The target is glutaredoxin: MSSTQPEIIIYATKTCPFCTMAKSLLDGKGLTYDVIDVGTDRSMWQELQEKTGRNTVPQVFVGEQHIGGFDDLSAADRSGELDQILAK

The starting nanobody, numbered sequentially along its chain: QGQLVESGGGLVQPGGSLRLSCADAGDIQSNVLLAWYRQAPGKERELVARILTATYTEYADFVKGRFTISRDNAKSTLYLQMNSLKPEDTAMYYCAREVYLMFGGVDTYWGQGTRVTVSA

Predicted starting complex, target first:
Amino acid sequence: MSSTQPEIIIYATKTCPFCTMAKSLLDGKGLTYDVIDVGTDRSMWQELQEKTGRNTVPQVFVGEQHIGGFDDLSAADRSGELDQILAK
Amino acid sequence: QGQLVESGGGLVQPGGSLRLSCADAGDIQSNVLLAWYRQAPGKERELVARILTATYTEYADFVKGRFTISRDNAKSTLYLQMNSLKPEDTAMYYCAREVYLMFGGVDTYWGQGTRVTVSA
């Protein structure tokens, strides 16, 4: 059993309710993550849009893998896929 | 296109029930929040309920368990079941789609509204 967790990044803004829900989901699983505030950093917008094709928040990554927004994260958690991705 | 169209309003006695519907509430794509707002004559529009997922909802304090927000993903329809209606619930009720953007903004899309009148 690996004790090492892959890097988790949430691209978010301060007032987004889905961003809060994504953090709460990860907190409930005892996971650590970094939050990048994209509300004011224009350079992050262009890169993120190119990577994901999305202009909404949150956007969640595990390592290089784009999980998606909150509904994608929630679905991956419920299906067990998130746990599988984390065990890699 | 996704034009929000509310229905189900009407005249009802105190203690009665109504079920509001909002057609074309949009795709359930990531990061789109659906909500019901209301506006009574002479008052500002106020939040009634929001739904983020099928199991994650928020309600205004005045709802006190009387209303239930839900959605049918297959029909792209948002619902508000209103029970134990009171005269103070009289208002125009609006369906809303809220999209949270990377720029920190929120794009809100409104329906035309459906009128609810609760009178003795």
């Amino acid at each position: 059993m690996s004790s090492t967790q892959p890097e988790i990044i949430i691209y978010a803004t301060k007032t987004c309710p889905f961003c809060t829900m994504a953090k709460s989901l990860l907190d409930g699983k005892g996971l650590t993550y970094d939050v990048i505030d994209v509300g004011t950093d224009r350079s992050m917008w262009q890169e993120l849009q190119e990577k994901t094709g999305r202009n909404t928040v949150p956007q969640v990554f595990v390592g290089e893998q784009h999980i998606g927004g909150f509904d994608d994260l929630s679905a991956a958690d419920r299906s067990g896929e998130l746990d599988q991705i984390l065990a890699k | 296109q996704g034009q929000l169209v509310e229905s189900g309003g009407g005249l009802v006695q105190p203690g009665g029930s109504l079920r509001l519907s909002c057609a074309d509430a949009g795709d359930i794509q990531s990061n789109v929040l659906l909500a019901w707002y209301r506006q009574a004559p002479g008052k500002e529009r106020e939040l009634v309920a929001r739904i983020l997922t099928a199991t994650y909802t928020e309600y205004a304090d005045f709802v006190k368990g009387r209303f239930t927000i839900s959605r049918d993903n297959a029909k792209s329809t948002l619902y508000l079941q209103m029970n134990s209606l009171k005269p103070e619930d009289t208002a125009m009720y609006y369906c809303a789609r809220e999209v949270y953007l990377m720029f920190g903004g929120v794009d809100t899309y409104w329906g035309q509204g459906t009128r609810v009148t609760v009178s003795a």

Every structure and outcome here comes from structure prediction, and no binding has been measured.

## M102→L

Can leucine stand in for the binder's M102, a CDR3 residue nestled among target V38, W45, L48, N55 and V57?

The change is computed to be unfavorable, so the starting design remains the template, the best design so far, on which the next candidate is built. The leucine variant cannot be placed reliably on the target. Its branched side chain may fit this hollow less well than slender, flexible methionine.

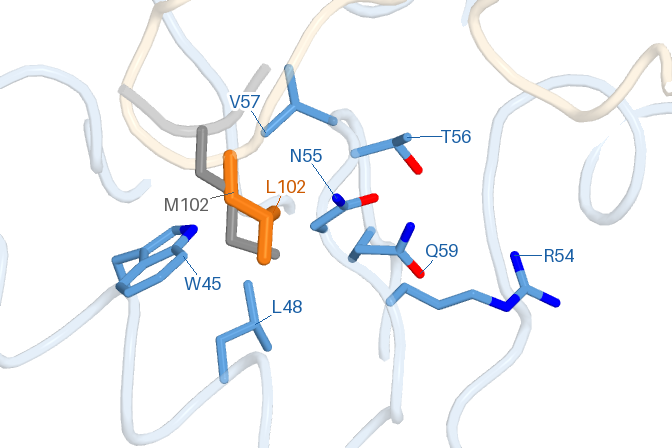
M102→L, with the old side chain in gray, the new one in orange, and target residues including W45, L48, N55 and V57 in blue. Dashes in these pictures mark polar contacts in a single prediction; the text goes by what most predictions agree on, which may be fewer bonds.

## L33→I and Y100→F

What comes of two conservative changes where binder L33 rests on target P17 and F18, and binder Y100 covers target C16 and P17?

This candidate underperforms in silico, and its position on the target is uncertain. Either the altered branching in CDR1 or the missing hydroxyl in CDR3 could be responsible.

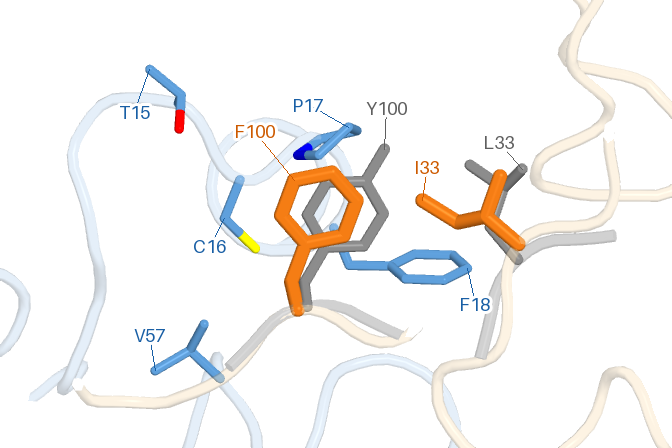
L33→I and Y100→F beside target C16, P17, F18 and V57.

## V32→F and M102→H

What if phenylalanine replaces binder V32, which grazes target F18, while histidine takes the place of M102 against target W45 and L48?

The pair is computed to be strongly unfavorable, with no dependable binding arrangement. A polar ring probably substitutes poorly for methionine among nonpolar neighbors, though added bulk at 32 may also contribute.

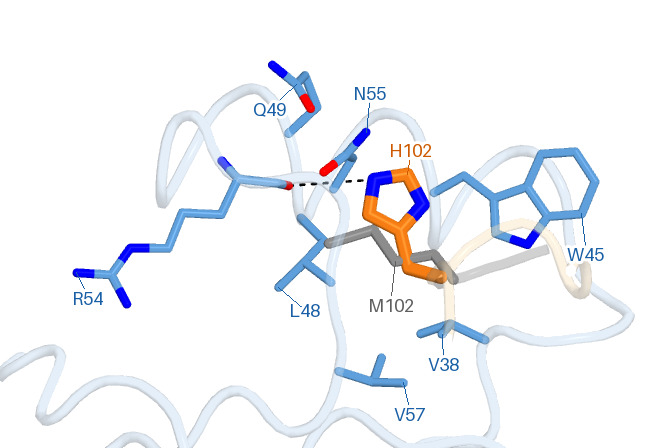
M102→H among target V38, W45, L48 and N55.

## L52→Q and Y56→R

How does CDR2 respond to glutamine in place of L52, which lies across target P17, F18 and M21, and arginine in place of Y56, which leans on target M21?

In silico, the candidate underperforms by a wide margin, and its contacts cannot be trusted. Putting an amide on that hydrophobic helical surface is a plausible cost, but the two changes are not separated here.

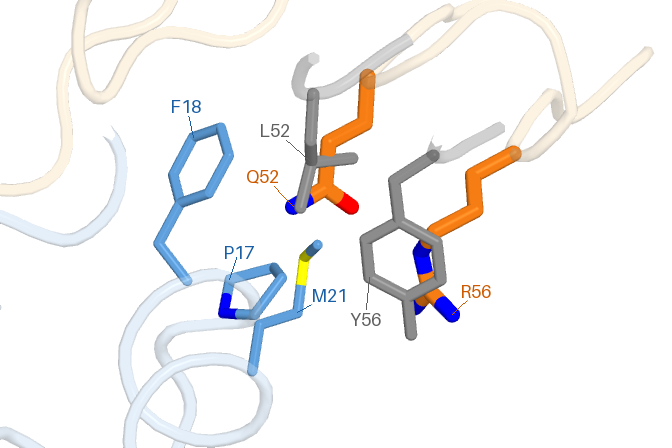
L52→Q and Y56→R facing target P17, F18 and M21.

## S30→N and F103→T

Binder S30 hydrogen-bonds through its backbone to target D71, and binder F103 sits against target W45. What happens with asparagine and threonine there?

This candidate outperforms the template in silico and replaces it. N30 only brushes target R54, T56 and D71, T103 keeps the contact with W45, and binder Y100 gains one with target F18. A large ring at 103 seems dispensable, although neither change can take the credit alone.

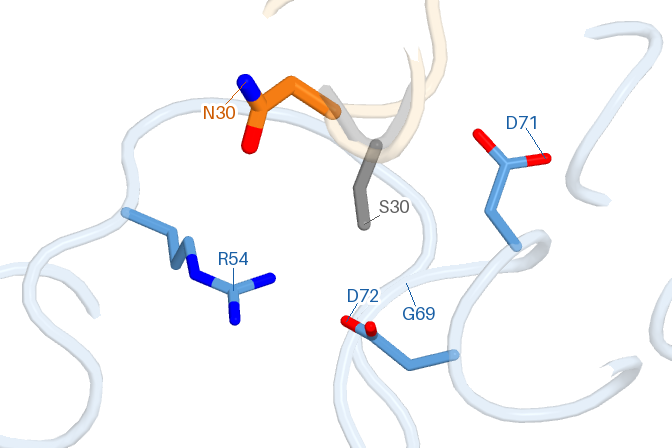
S30→N near target R54, G69, D71 and D72.

## V99→G and L101→D

In CDR3, V99 skims target T56, while L101 lightly meets target T13, N55, T56 and V57. What do glycine and aspartate do in their places?

Together they are computed to be highly unfavorable, leaving the complex poorly defined. Glycine may loosen the loop that presents Y100 and M102, and aspartate may bring a charge where it is hard to keep solvated.

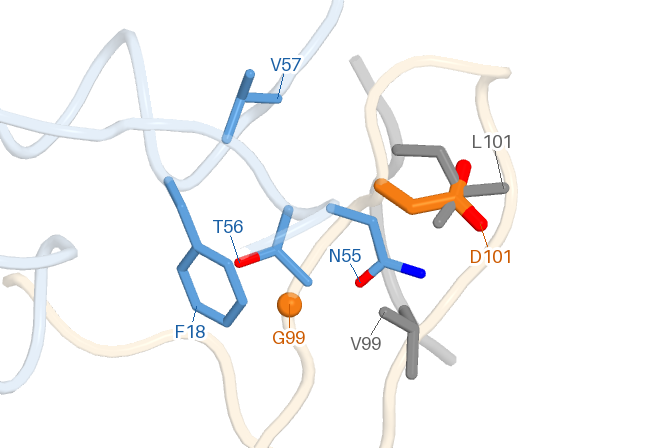
V99→G and L101→D with target F18, N55, T56 and V57.

## L33→V and T103→E

How does the template fare with valine for its L33, now against target F18, and glutamate for its T103, against target W45?

The computed effect is unfavorable. Both new side chains keep those partners, and binder N31 gains contacts with target F18 and D71. However, binder Y100 leaves F18, and M102 loses its backbone hydrogen bond to W45. These shifts do not clearly explain the result or single out either change.

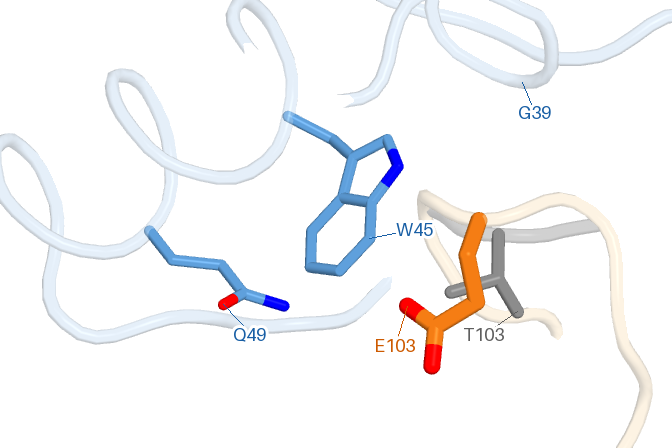
T103→E beside target G39, W45 and Q49.

## T53→D and T103→M

What follows when binder T53, in CDR2 against target M21, becomes aspartate, and binder T103, against target W45, becomes methionine?

The candidate underperforms badly in silico and finds no convincing placement. A carboxylate beside nonpolar M21 is a likely liability, though the longer side chain at 103 could also interfere.

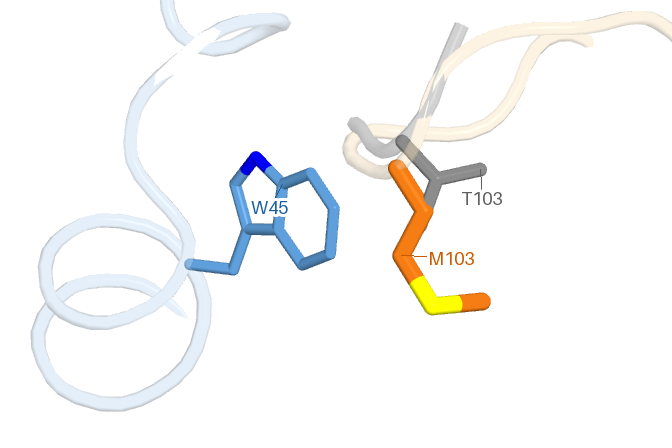
T103→M next to target W45.

## L33→A

What does trimming binder L33 to alanine do, given that this CDR1 leucine rests on target F18?

The change is computed to be strongly favorable and enters the template. A33 still reaches F18, and binder N30 now contacts target T56, with hydrogen bonds to it and to target D71. Binder M102 loses its backbone bond to target W45. The smaller side chain probably gives CDR1 room to settle against the target.

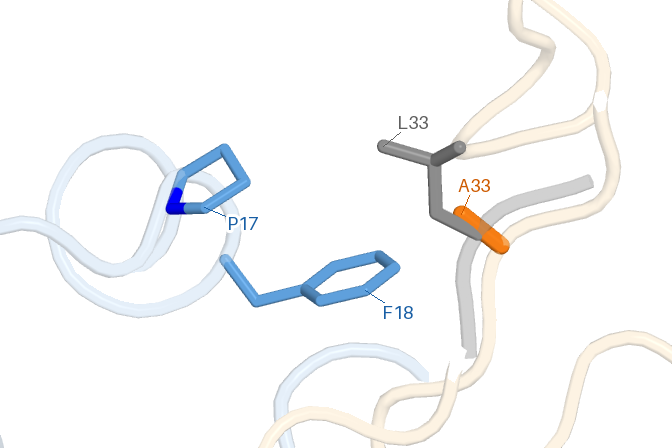
L33→A beside target P17 and F18.

## L52→F

Does it matter whether leucine or phenylalanine occupies binder position 52, over target P17, F18 and M21?

The swap is about neutral in silico, and the template keeps leucine. F52 meets the same residues, suggesting that this patch accepts either hydrophobic shape and gains little from a ring.

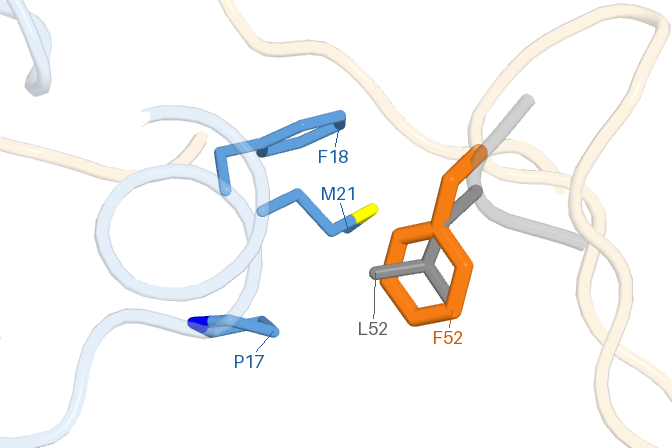
L52→F over target P17, F18 and M21.

## N31→D and Y56→R

Binder N31 now lies against target F18, T56, V57 and P58, with hydrogen bonds extending to F70 and D71, while binder Y56 leans on target M21. What if they become aspartate and arginine?

The candidate outperforms the template in silico, and both changes carry forward. D31 sits against target F18, G69 and F70 and hydrogen-bonds to the backbone of F70 and D71, while R56 scarcely reaches M21. Binder N30 loses its bonds to the target, and M102 regains its bond to target W45.

Aspartate suits the exposed backbone NH groups at the start of a helix, which may explain the gain, although it is not tested alone. Arginine's acceptance here also points to L52→Q as the main problem in the earlier pairing.

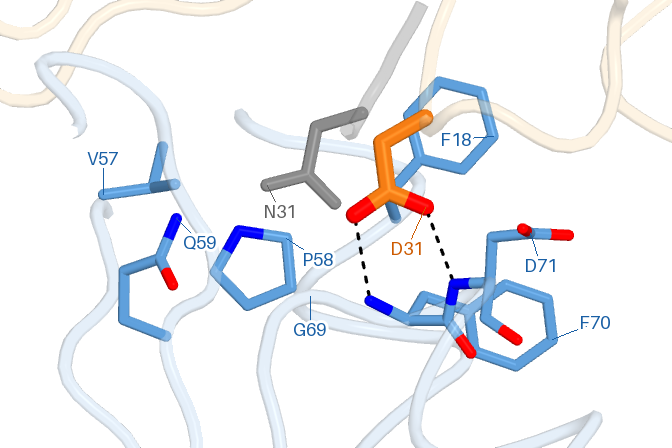
N31→D among target F18, G69, F70 and D71.

## V32→L and G104→F

What is the effect of enlarging two peripheral binder residues, V32 at the edge of target F18 and G104 in faint contact with target T13, T15 and G39?

The combination is computed to be unfavorable. L32 still only grazes F18, while F104 lies on target G39 and T40. The added contact does not explain the decline; perhaps CDR3 needs glycine's backbone freedom.

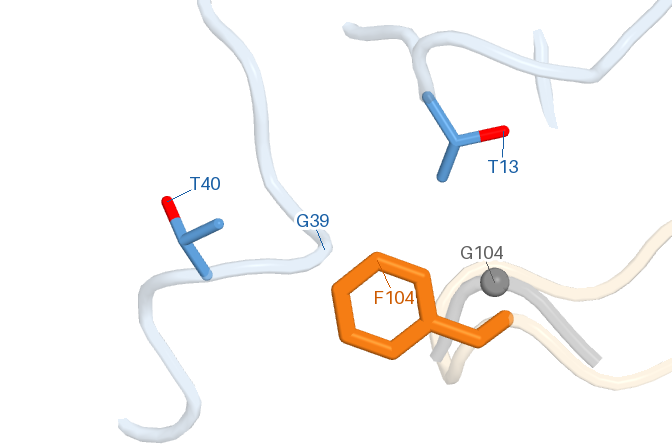
G104→F near target T13, G39 and T40.

## V32→Y and R56→W

How do aromatic rings fare in place of binder V32 and R56, which just brush target F18 and M21, respectively?

This candidate underperforms in silico. W56 makes fuller contact with M21, and Y32 stays at the margin of F18. The contacts offer no clear reason for the result.

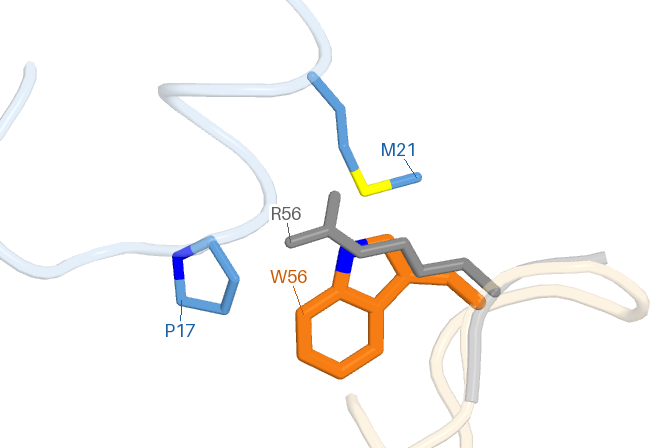
R56→W beside target P17 and M21.

## D31→M and V32→W

What happens if methionine replaces binder D31, which bonds to the backbone of target F70 and D71, and tryptophan replaces V32 at the fringe of target F18?

The computed outcome is very unfavorable. M31 touches F18, F70 and D71 but makes no hydrogen bonds there, and W32 hardly engages F18. Losing the backbone bonds is a likely cause, possibly compounded by tryptophan's bulk.

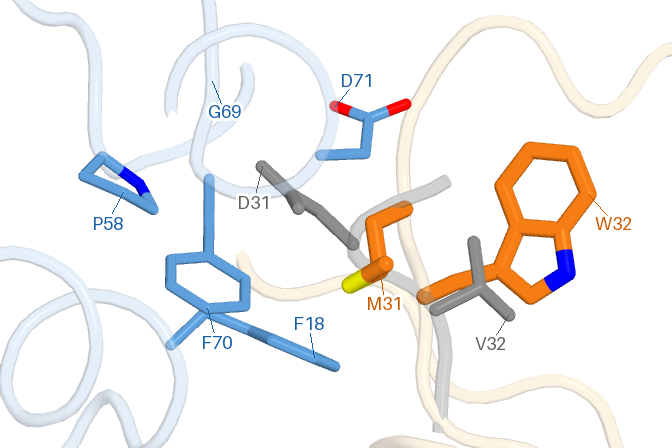
D31→M and V32→W with target F18, G69, F70 and D71.

## D31→L and M102→S

Binder D31 bonds to the backbone of target F70 and D71, and binder M102 fits among target W45, L48, Q49 and N55. What about leucine and serine instead?

In silico, this pair greatly underperforms the template, and no reliable complex emerges. Leucine's side chain cannot accept hydrogen bonds and serine is too short to fill methionine's space, so both sites probably suffer.

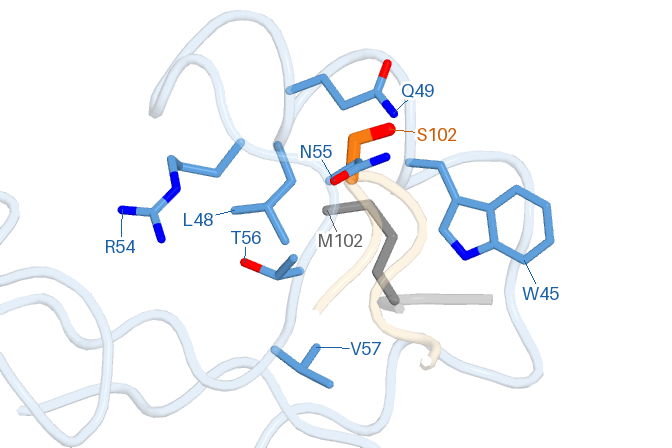
M102→S, with the variant laid onto the template's pose, near target W45, L48, Q49 and N55.

## V32→W and M102→D

What results from pairing tryptophan at binder V32, on the rim of target F18, with aspartate at M102, which lies against target W45, L48, Q49 and N55?

The changes are computed to be strongly unfavorable. D102 hydrogen-bonds to W45 and Q49 and keeps the backbone pairing with N55, but no longer reaches L48, while W32 remains marginal. Binder T103 loses W45, and binder D31 comes close to the like charge of target D71. Polar bonds seem a poor substitute for methionine's nonpolar contact, though tryptophan may share the blame.

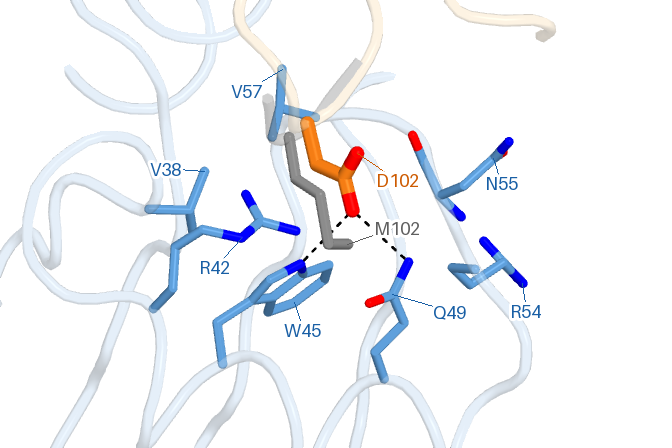
M102→D among target W45, Q49, N55 and V57.

## What does this target want from a binder?

The best design overall carries S30→N, N31→D, L33→A, Y56→R and F103→T, and far outperforms the start in silico: QGQLVESGGGLVQPGGSLRLSCADAGDIQNDVALAWYRQAPGKERELVARILTATRTEYADFVKGRFTISRDNAKSTLYLQMNSLKPEDTAMYYCAREVYLMTGGVDTYWGQGTRVTVSA

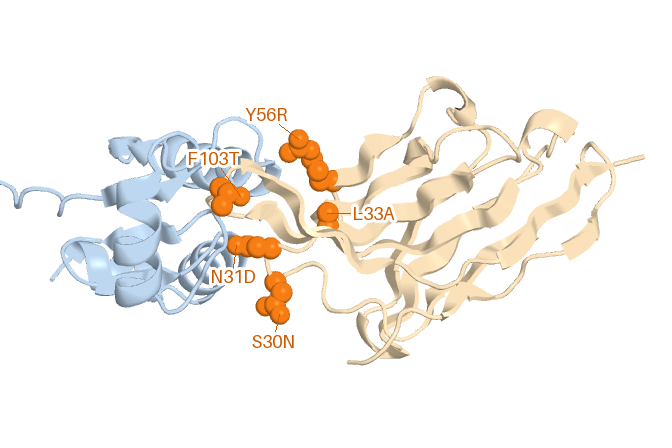
The whole final complex, with the target in pale blue, the binder in pale orange, and side chains that differ from the start as orange spheres.

Its confidently predicted interface uses all three CDRs. In CDR1, the predictions favor a small side chain at 33 against target F18, where alanine is the only improvement traced to a single change. They also favor a short hydrogen-bond acceptor at 31, with aspartate meeting the backbone of target F70 and D71.

In CDR2, they favor leucine or phenylalanine at 52 over target P17, F18 and M21, with uncharged T53 alongside. In CDR3, they favor keeping Y100 over target C16, P17 and F18, and flexible, nonpolar M102 against target W45 and L48. These two binder residues also pair backbone to backbone with target V57 and N55, respectively, and threonine suffices at 103.

Candidates are computed to fare worse when they replace M102, make 31 hydrophobic, put glutamine at 52 or glycine at 99, add acids at 53, 101 or 103, or enlarge 32 or 104. Apart from M102→L, these warnings come from paired changes, so they are firmer for the combinations than for any one residue.